# Fitting a minibinder to a fungal chitin-binding domain

The starting design is a 63-residue minibinder that lays a sheet of four strands and a projecting loop against its target, a chitin-binding type-4 domain-containing protein from Sordariomycetes. All structures and binding outcomes here are computed predictions, not measurements from an assay.

Target: MQSGVKQQELCGAAVTDQLESDTAGPIENAIKVADANYKCNLFLCRGYQFEDNQDNVRAVTAGEVIPFHIDLIAGHRPGHANVSVIDLASNEVIGEPLVTWDDWPTTNPDPLADTDFNVTIPDTLASLCDIGGKCAIQWFWYAETNKQTYESCIDFYIDA

Starting binder: MRLVLVGVISDDEENRDRYVVIFYDEDRGRYVVHIHTIRRGSGVPRWRRYEVDTLEEALELIR

Backbone model:
Amino acid sequence: MQSGVKQQELCGAAVTDQLESDTAGPIENAIKVADANYKCNLFLCRGYQFEDNQDNVRAVTAGEVIPFHIDLIAGHRPGHANVSVIDLASNEVIGEPLVTWDDWPTTNPDPLADTDFNVTIPDTLASLCDIGGKCAIQWFWYAETNKQTYESCIDFYIDA
Amino acid sequence: MRLVLVGVISDDEENRDRYVVIFYDEDRGRYVVHIHTIRRGSGVPRWRRYEVDTLEEALELIR
């Protein structure tokens, strides 16, 4: 997902410029520069908007197993993570997270132990997430000692 | 609006961090308070937006 005009309208120019300049950085760098036009939720999908990302929608099926890979450059401990489905109309997480880690990344020396996992698309969301623009899947990681939040999202829909 | 405050409030007793942005709306004479709450250990982030009449009320929201 990427920044655009709709994000600038909701998050303000300063926040949007920071996010464009550091597409993998923590959300806290953006919230520090909030200006008077700030009226978005950066802690969901970095404040990216579907309207700016309409060409990048993934078709999935209910029950599909999606392999995830997280590019972990610097692991900050302790932290927690989840994979959740976001309702793009309400700007809220739908139900419970699909996957939750109370401790992420772990102290396991194998880097793939934390960064490579599977997520199953629940069939209970098929009617809610039936076209692009309604739902996104979010990877969320909070590095608790550093107080740094990392997020990435995928626009998707469940093909009947 | 003008920016009044941006910062983070760590709460070890409630096991959470709150990222706060406060504006003053000169046209309406009211404060706009954004609070992003992240719990330590687990949970999803939560965003709340408040409008209040006084700075004291805004500061009570983030206390």
């Amino acid at each position: 997902m990427q920044s655009g005009v709709k994000q600038q309208e909701l998050c303000g120019a300063a926040v949007t410029d920071q996010l464009e300049s550091d597409t993998a950085g923590p959300i806290e760098n953006a919230i520090k520069v909030a200006d008077a036009n700030y009226k978005c939720n950066l802690f969901l999908c970095r404040g990216y908007q579907f309207e700016d990302n309409q060409d990048n929608v993934r078709a999935v099926t209910a029950g599909e197993v999606i392999p995830f890979h997280i590019d972990l450059i610097a692991g900050h401990r302790p932290g927690h993570a989840n994979v959740s489905v976001i309702d793009l109309a309400s700007n809220e997480v739908i139900g419970e997270p699909l996957v939750t880690w109370d401790d992420w990344p772990t102290t396991n020396p194998d880097p793939l132990a934390d960064t490579d996992f599977n997520v199953t698309i629940p069939d209970t969301l098929a009617s809610l997430c039936d076209i692009g623009g309604k739902c996104a899947i979010q990877w969320f990681w909070y590095a608790e000692t550093n107080k740094q939040t990392y997020e990435s999202c995928i626009d998707f829909y469940i093909d009947a | 609006m003008r920016l009044v405050l941006v910062g983070v409030i760590s709460d070890d007793e409630e096991n959470r961090d709150r990222y706060v942005v406060i504006f003053y709306d000169e046209d309406r004479g009211r404060y706009v308070v954004h609070i992003h709450t992240i719990r330590r250990g687990s949970g999803v982030p939560r965003w709340r937006r408040y409008e209040v009449d006084t700075l004291e009320e805004a500061l009570e929201l983030i206390r």

The binder's Tyr19, His36, Ile38 and Pro45 surround the target's Phe43. To one side, binder Asp17 meets target Tyr142 and Lys147; to the other, binder Phe23 and His34 rest on target Tyr38. Each design is compared with the best so far, the incumbent.

## The central aromatic patch and the binder's loop

Does M1Y+I38W weaken or strengthen association with the target? The prediction is that it weakens it, with no reliable pose. The binder's Met1 lay against target Ala36, and its Ile38 against target Phe43 and Tyr142. Tryptophan may be too bulky between those rings, though either change could be responsible.

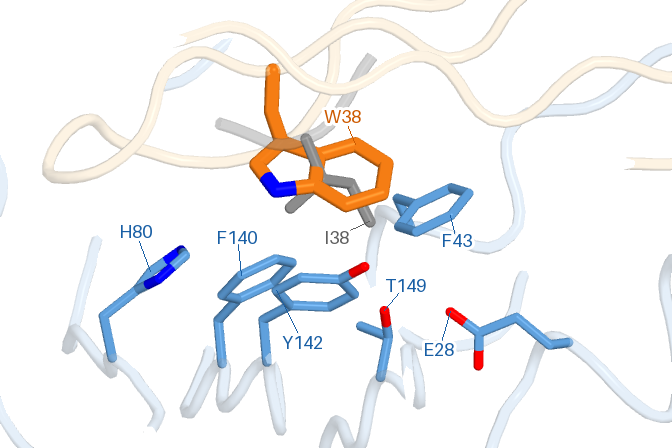
I38W near target Phe43 and Tyr142, with the old side chain gray, the new one orange and target residues blue. Here and below, any dashes link polar atoms that lie close in one sampled model; the description keeps to bonds found in a majority of the models.

What does G41L+G43S do to affinity? It lowers predicted affinity, and the placement becomes uncertain. Both loop glycines made backbone hydrogen bonds, Gly41 to target Glu144 and Gly43 to target His80 and Asn82. Glycine allows turns that other residues resist, which may matter here.

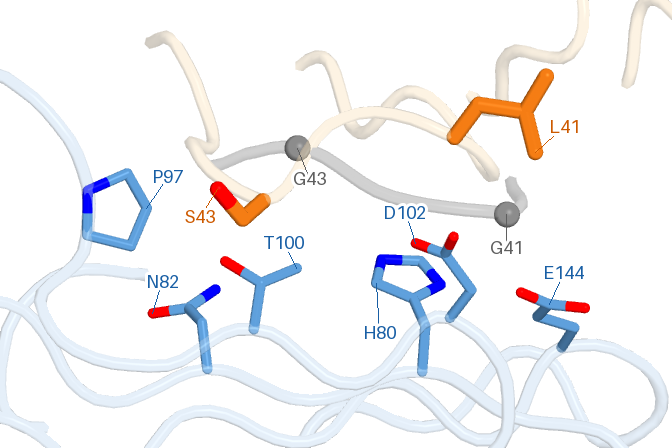
G41L and G43S with target His80, Asn82 and Glu144.

Does H36S+P45G leave binding better or worse? Neither: predicted binding is about equal, though the pose shifts. Binder Ser36 keeps the hydrogen bond to target Tyr38 but loses the one to Asn41. Gly45 trades proline's packing on target Phe43 and Phe140 for backbone hydrogen bonds to Asn41 and Phe43. Gains may offset losses, and the starting design stays the incumbent.

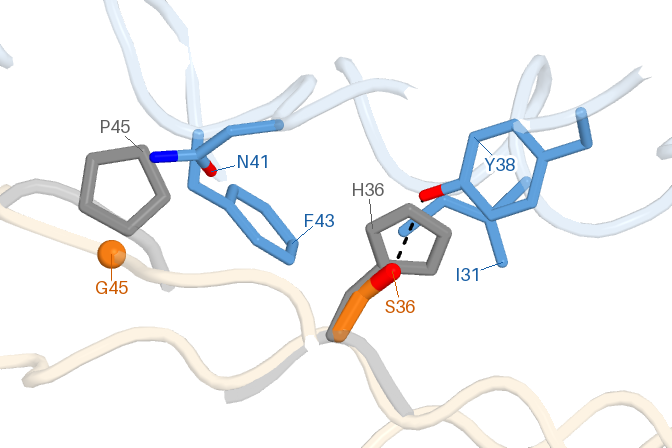
H36S and P45G near target Tyr38, Asn41 and Phe43, with the old binder laid onto the new pose.

Suppose D17L+G41V were present. Would the binder be poorer? Yes, it is predicted to be, and no dependable pose emerges. Leucine cannot reproduce binder Asp17's hydrogen bond to target Tyr142 or its salt bridge with Lys147. Branched valine might also strain the loop.

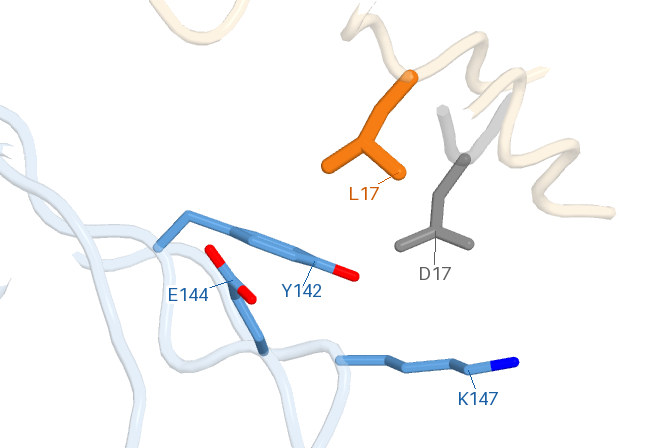
D17L beside target Tyr142, Glu144 and Lys147.

What follows from Y19L+R40S for target engagement? Probably weaker engagement. Binder Tyr19 hydrogen-bonded to target Tyr142 and the Lys147 backbone; leucine only leans on target Ile31 and Phe43. Ser40 removes a positive charge near target Lys147, but largely gives up arginine's contact with Glu144. Any electrostatic relief seems too small to cover the losses.

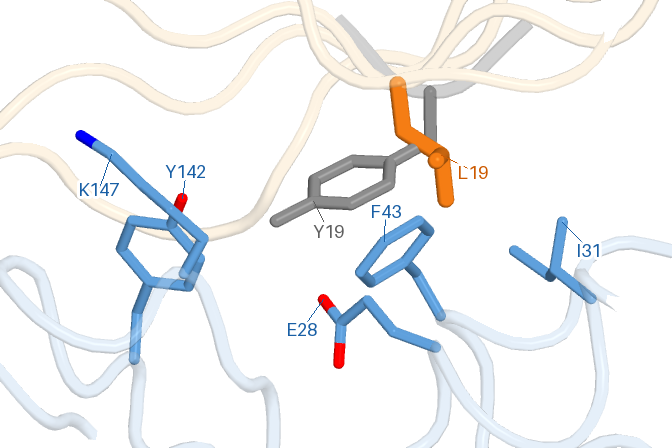
Y19L among target Glu28, Ile31, Phe43, Tyr142 and Lys147.

## The target's helix and the loop after it

Can V6N+H34Y be regarded as beneficial? Yes, predicted binding improves greatly, and this design becomes the incumbent. Binder Val6 merely grazed target Ile31 and Lys32, whereas asparagine hydrogen-bonds to their backbone. Helix ends often expose carbonyls that an amide can satisfy. Binder Tyr34 keeps contact with target Tyr38 and adds Lys39. The pair succeeds despite losing binder Asp17's salt bridge, but the credit cannot be divided.

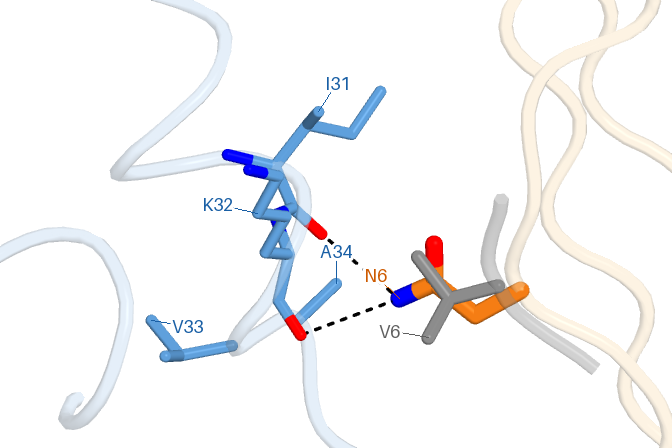
V6N beside target Ile31, Lys32, Val33 and Ala34.

What does N6W+V44I+W47H+R48H do to affinity? The expected affinity falls sharply. Binder Trp6 rests on target Lys32 without the backbone hydrogen bonds. His47 loses contact with target Cys40, and His48 loses arginine's salt bridge to target Glu92. Ile44 additionally reaches target Pro97, but extra packing seems a poor exchange for those polar bonds.

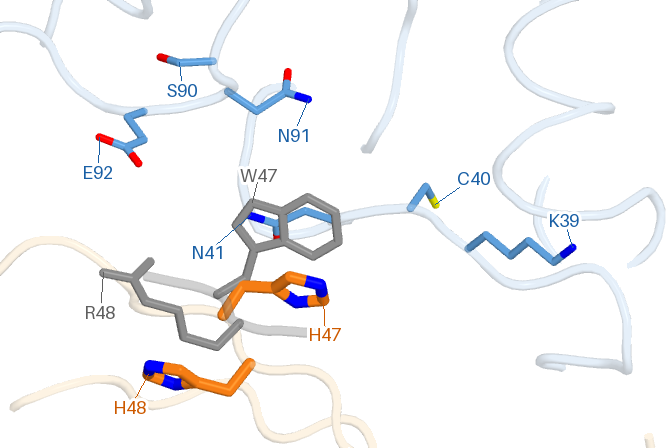
W47H and R48H near target Cys40, Asn41 and Glu92.

Does Y19Q+F23Y leave binding better or worse? Far worse in the prediction, with no settled pose. In the incumbent, Tyr19 also hydrogen-bonds to target Glu28 while lying against Ile31 and Phe43. Glutamine offers polarity without the ring, just as leucine offered grease without the hydroxyl, so this site may need both. Binder Tyr23 adds a hydroxyl where phenylalanine met target Asp35, Ala36 and Tyr38, another possible cost.

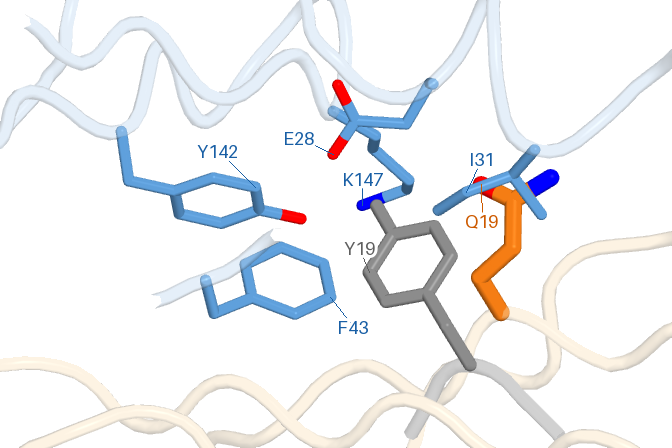
Y19Q with target Glu28, Ile31, Phe43, Tyr142 and Lys147.

Suppose we make F23Y+Y34L+R40T+G43A. Would the binder be poorer? Yes, much poorer by the computation, and it finds no trustworthy placement. The changes disturb contacts with target Tyr38, Lys39, Glu144 and Asn82 together. F23Y and replacement of binder Gly43 have each now appeared twice in designs that lose the pose, though never alone.

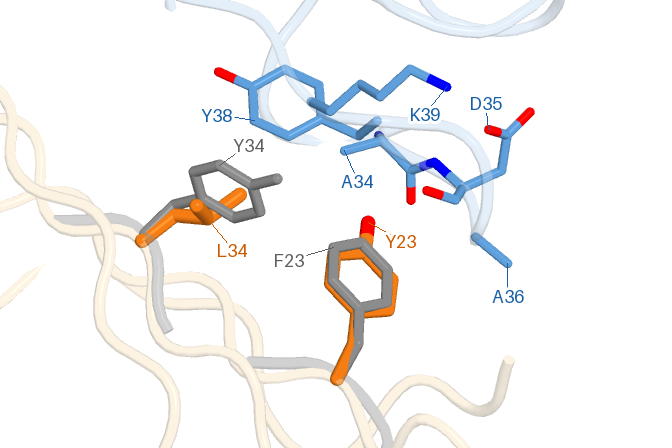
F23Y and Y34L near target Asp35, Ala36, Tyr38 and Lys39, with the variant laid onto the earlier design's pose.

What would you predict for Y34F+H36F? Probably far weaker engagement, with the pose unresolved. Binder position 34 loses its hydroxyl, and position 36 can no longer hydrogen-bond to target Tyr38 or Asn41. Since serine was tolerated at 36 in an earlier pair, a polar group may matter more there than a ring.

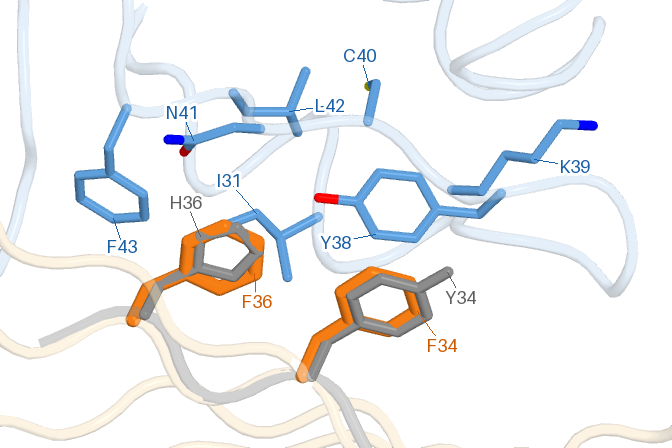
Y34F and H36F near target Tyr38, Lys39, Asn41 and Phe43.

Can Y34R+G41E+S42P+W47E be counted as beneficial? No, it is predicted to be detrimental. Binder Arg34 adds a hydrogen bond to the target's Tyr38 backbone, and Pro42 settles against target His80, Thr100 and Asp102. But Glu41's backbone bonds to target His80 instead of Glu144, and Glu47 keeps target Asn41 while losing Cys40. The altered loop is a plausible cause, though the contacts do not settle it.

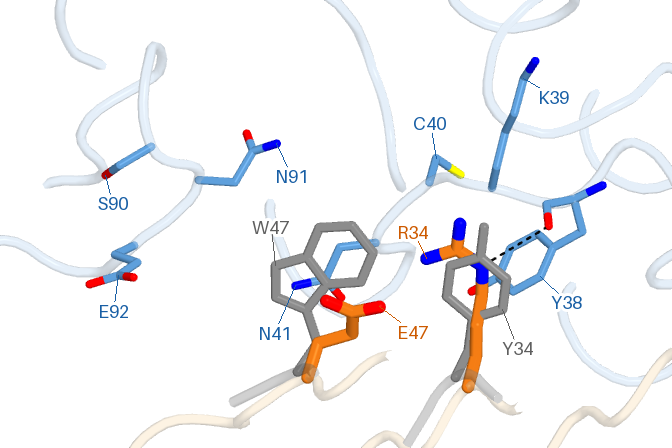
Y34R and W47E near target Tyr38, Lys39, Cys40 and Asn41.

Does M1G+F23S+Y34H+W47E weaken or strengthen association? It strengthens the modelled association, and this design becomes the incumbent. Binder Gly1, like methionine, hardly reaches target Ala36, and Ser23 retains contact only with that alanine. The restored His34 lies on target Tyr38 and hydrogen-bonds to the Cys40 backbone, while Glu47 touches target Asn41.

Elsewhere, binder Asn6 gains a bond to the target's Ala34 backbone, Leu3 meets target Asp35, and Asp17 regains its salt bridge. Smaller side chains may let the sheet seat more closely. W47E was also in the previous design, so sharing a success does not prove that a change helps.

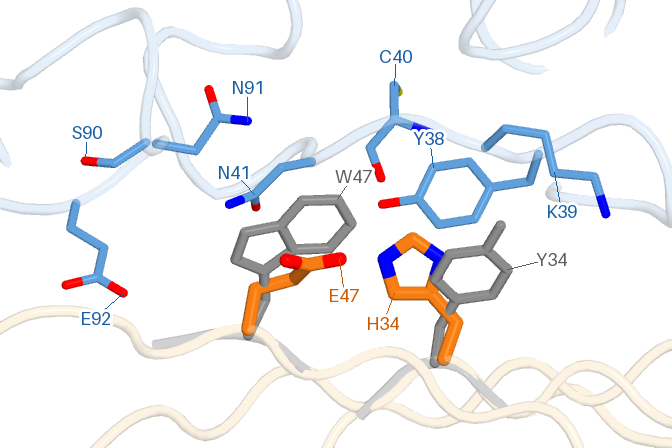
Y34H and W47E with target Tyr38, Lys39, Cys40 and Asn41.

## The binder's strands and the interface rim

What does V32I+R39Q do to affinity? It leaves predicted affinity about unchanged, so the incumbent stays. Binder position 32 has no lasting target contact with either residue. Position 39 bonds to target His80 through its backbone, which glutamine supplies as well as arginine.

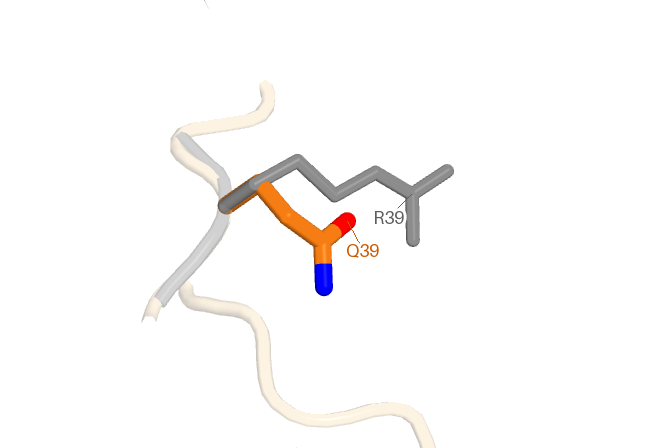
R39Q, with no target residue close enough to be drawn.

Does R46Q+R48E leave binding better or worse? Neither: computed binding looks about equal, and the changes are not kept. Neither binder position holds a steady target contact before or after. Arg48's earlier salt bridge to target Glu92 is already absent in this incumbent, which may explain why reversing its charge matters so little.

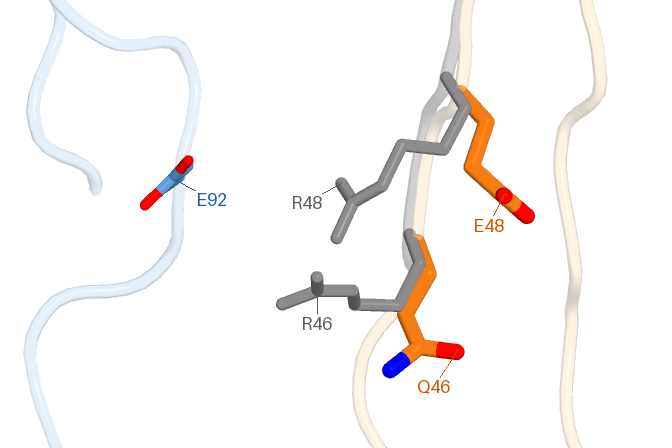
R46Q and R48E with target Glu92.

Suppose L3F+H34N+E47V+R49M were present. Would the binder be poorer? Yes, the prediction is poorer. Binder Phe3 loses target Asp35, while Val47 keeps target Asn41. Asn34 and Met49 give up hydrogen bonds to the target backbone at Cys40 and Lys39, respectively. Even the unchanged binder Asn6 loses its bonds to target Ile31 and Lys32, suggesting that these anchors depend on how the whole sheet sits.

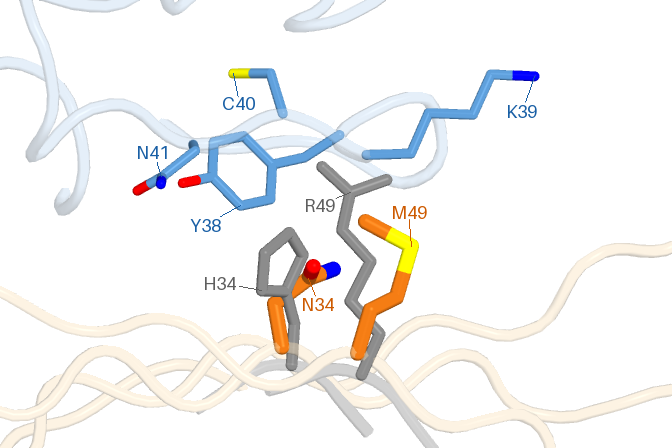
H34N and R49M beside target Tyr38, Lys39, Cys40 and Asn41.

What follows from L3I+S23L+H34Y+I38V? Probably weaker engagement. Binder Ile3 adds target Ala34, while Leu23 and Val38 keep their predecessors' partners. Tyr34 touches target Lys39 but loses the Cys40 backbone bond. Binder Asn6's bond to target Ala34 and Asp17's salt bridge also go. Tyrosine at 34 belonged to an earlier improvement, so its worth may depend on its neighbours.

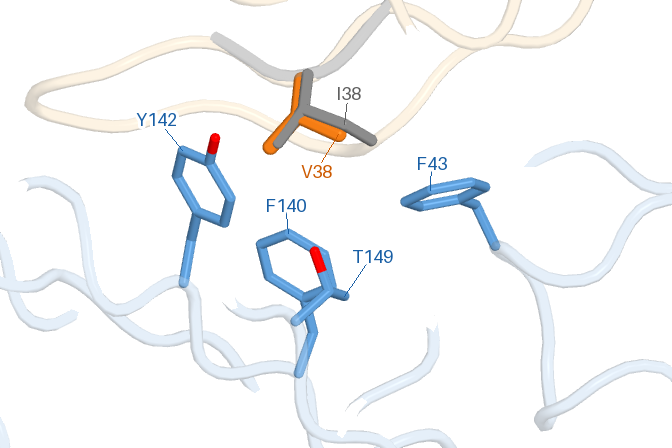
I38V near target Phe43, Phe140 and Tyr142.

Can L3N+N6V+I38L+R46K be regarded as beneficial? No, the modelled effect is detrimental. Binder Val6 cannot make asparagine's hydrogen bonds to the target backbone, and Asn3 leaves target Asp35. Leu38 additionally reaches target Phe140, while Lys46 stays clear of the target. Binder His34's hydrogen bond and Asp17's salt bridge vanish too. Again, lost polar anchors seem to outweigh added packing.

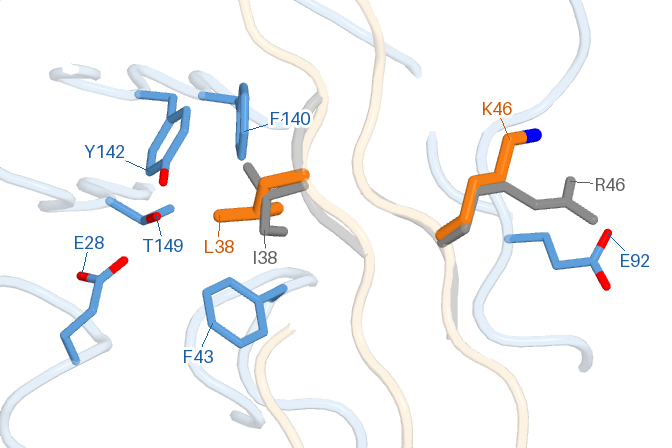
I38L and R46K with target Phe43, Glu92, Phe140 and Tyr142.

## The complex as a whole

The best design carries M1G+V6N+F23S+W47E relative to the start, with position 34 back at histidine. It is predicted to bind far better than the starting design, with a confidently modelled interface.

Final binder: GRLVLNGVISDDEENRDRYVVISYDEDRGRYVVHIHTIRRGSGVPRERRYEVDTLEEALELIR

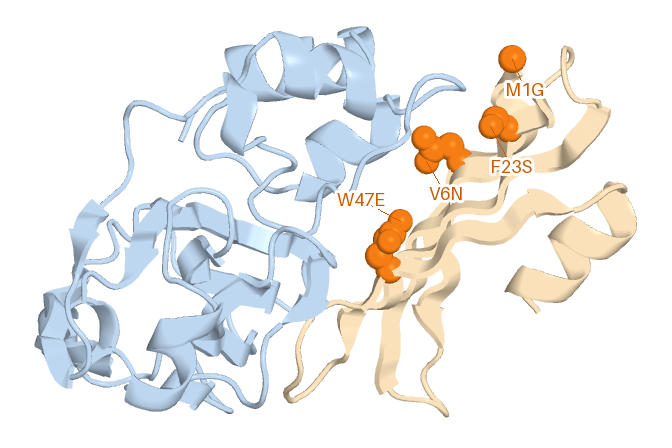
The whole final complex, with the target pale blue, the binder pale orange and side chains that differ from the start as orange spheres.

What does this target want? Since changes always came in groups, each preference is an inference. The predictions favor a binder that hydrogen-bonds to exposed target backbone: Asn6 to Ile31, Lys32 and Ala34, His34 to Cys40, and Arg49 to Lys39. Around the target's Phe43 and Tyr142, they favor binder Tyr19 for its ring and hydroxyl, Ile38 for moderate hydrophobic bulk, and a hydrogen-bonding residue at 36. Binder Asp17 suits target Tyr142 and Lys147, and the binder's loop fares best with Gly41 and Gly43.

Small serine at binder position 23 and glutamate at 47 are accommodated, and positions 32, 39, 46 and 48 tolerate the changes tried in the final setting. The predictions argue against tyrosine at 23, tryptophan at 38, replacing the loop glycines at 41 and 43, and giving up the polar anchors for extra hydrophobic contact.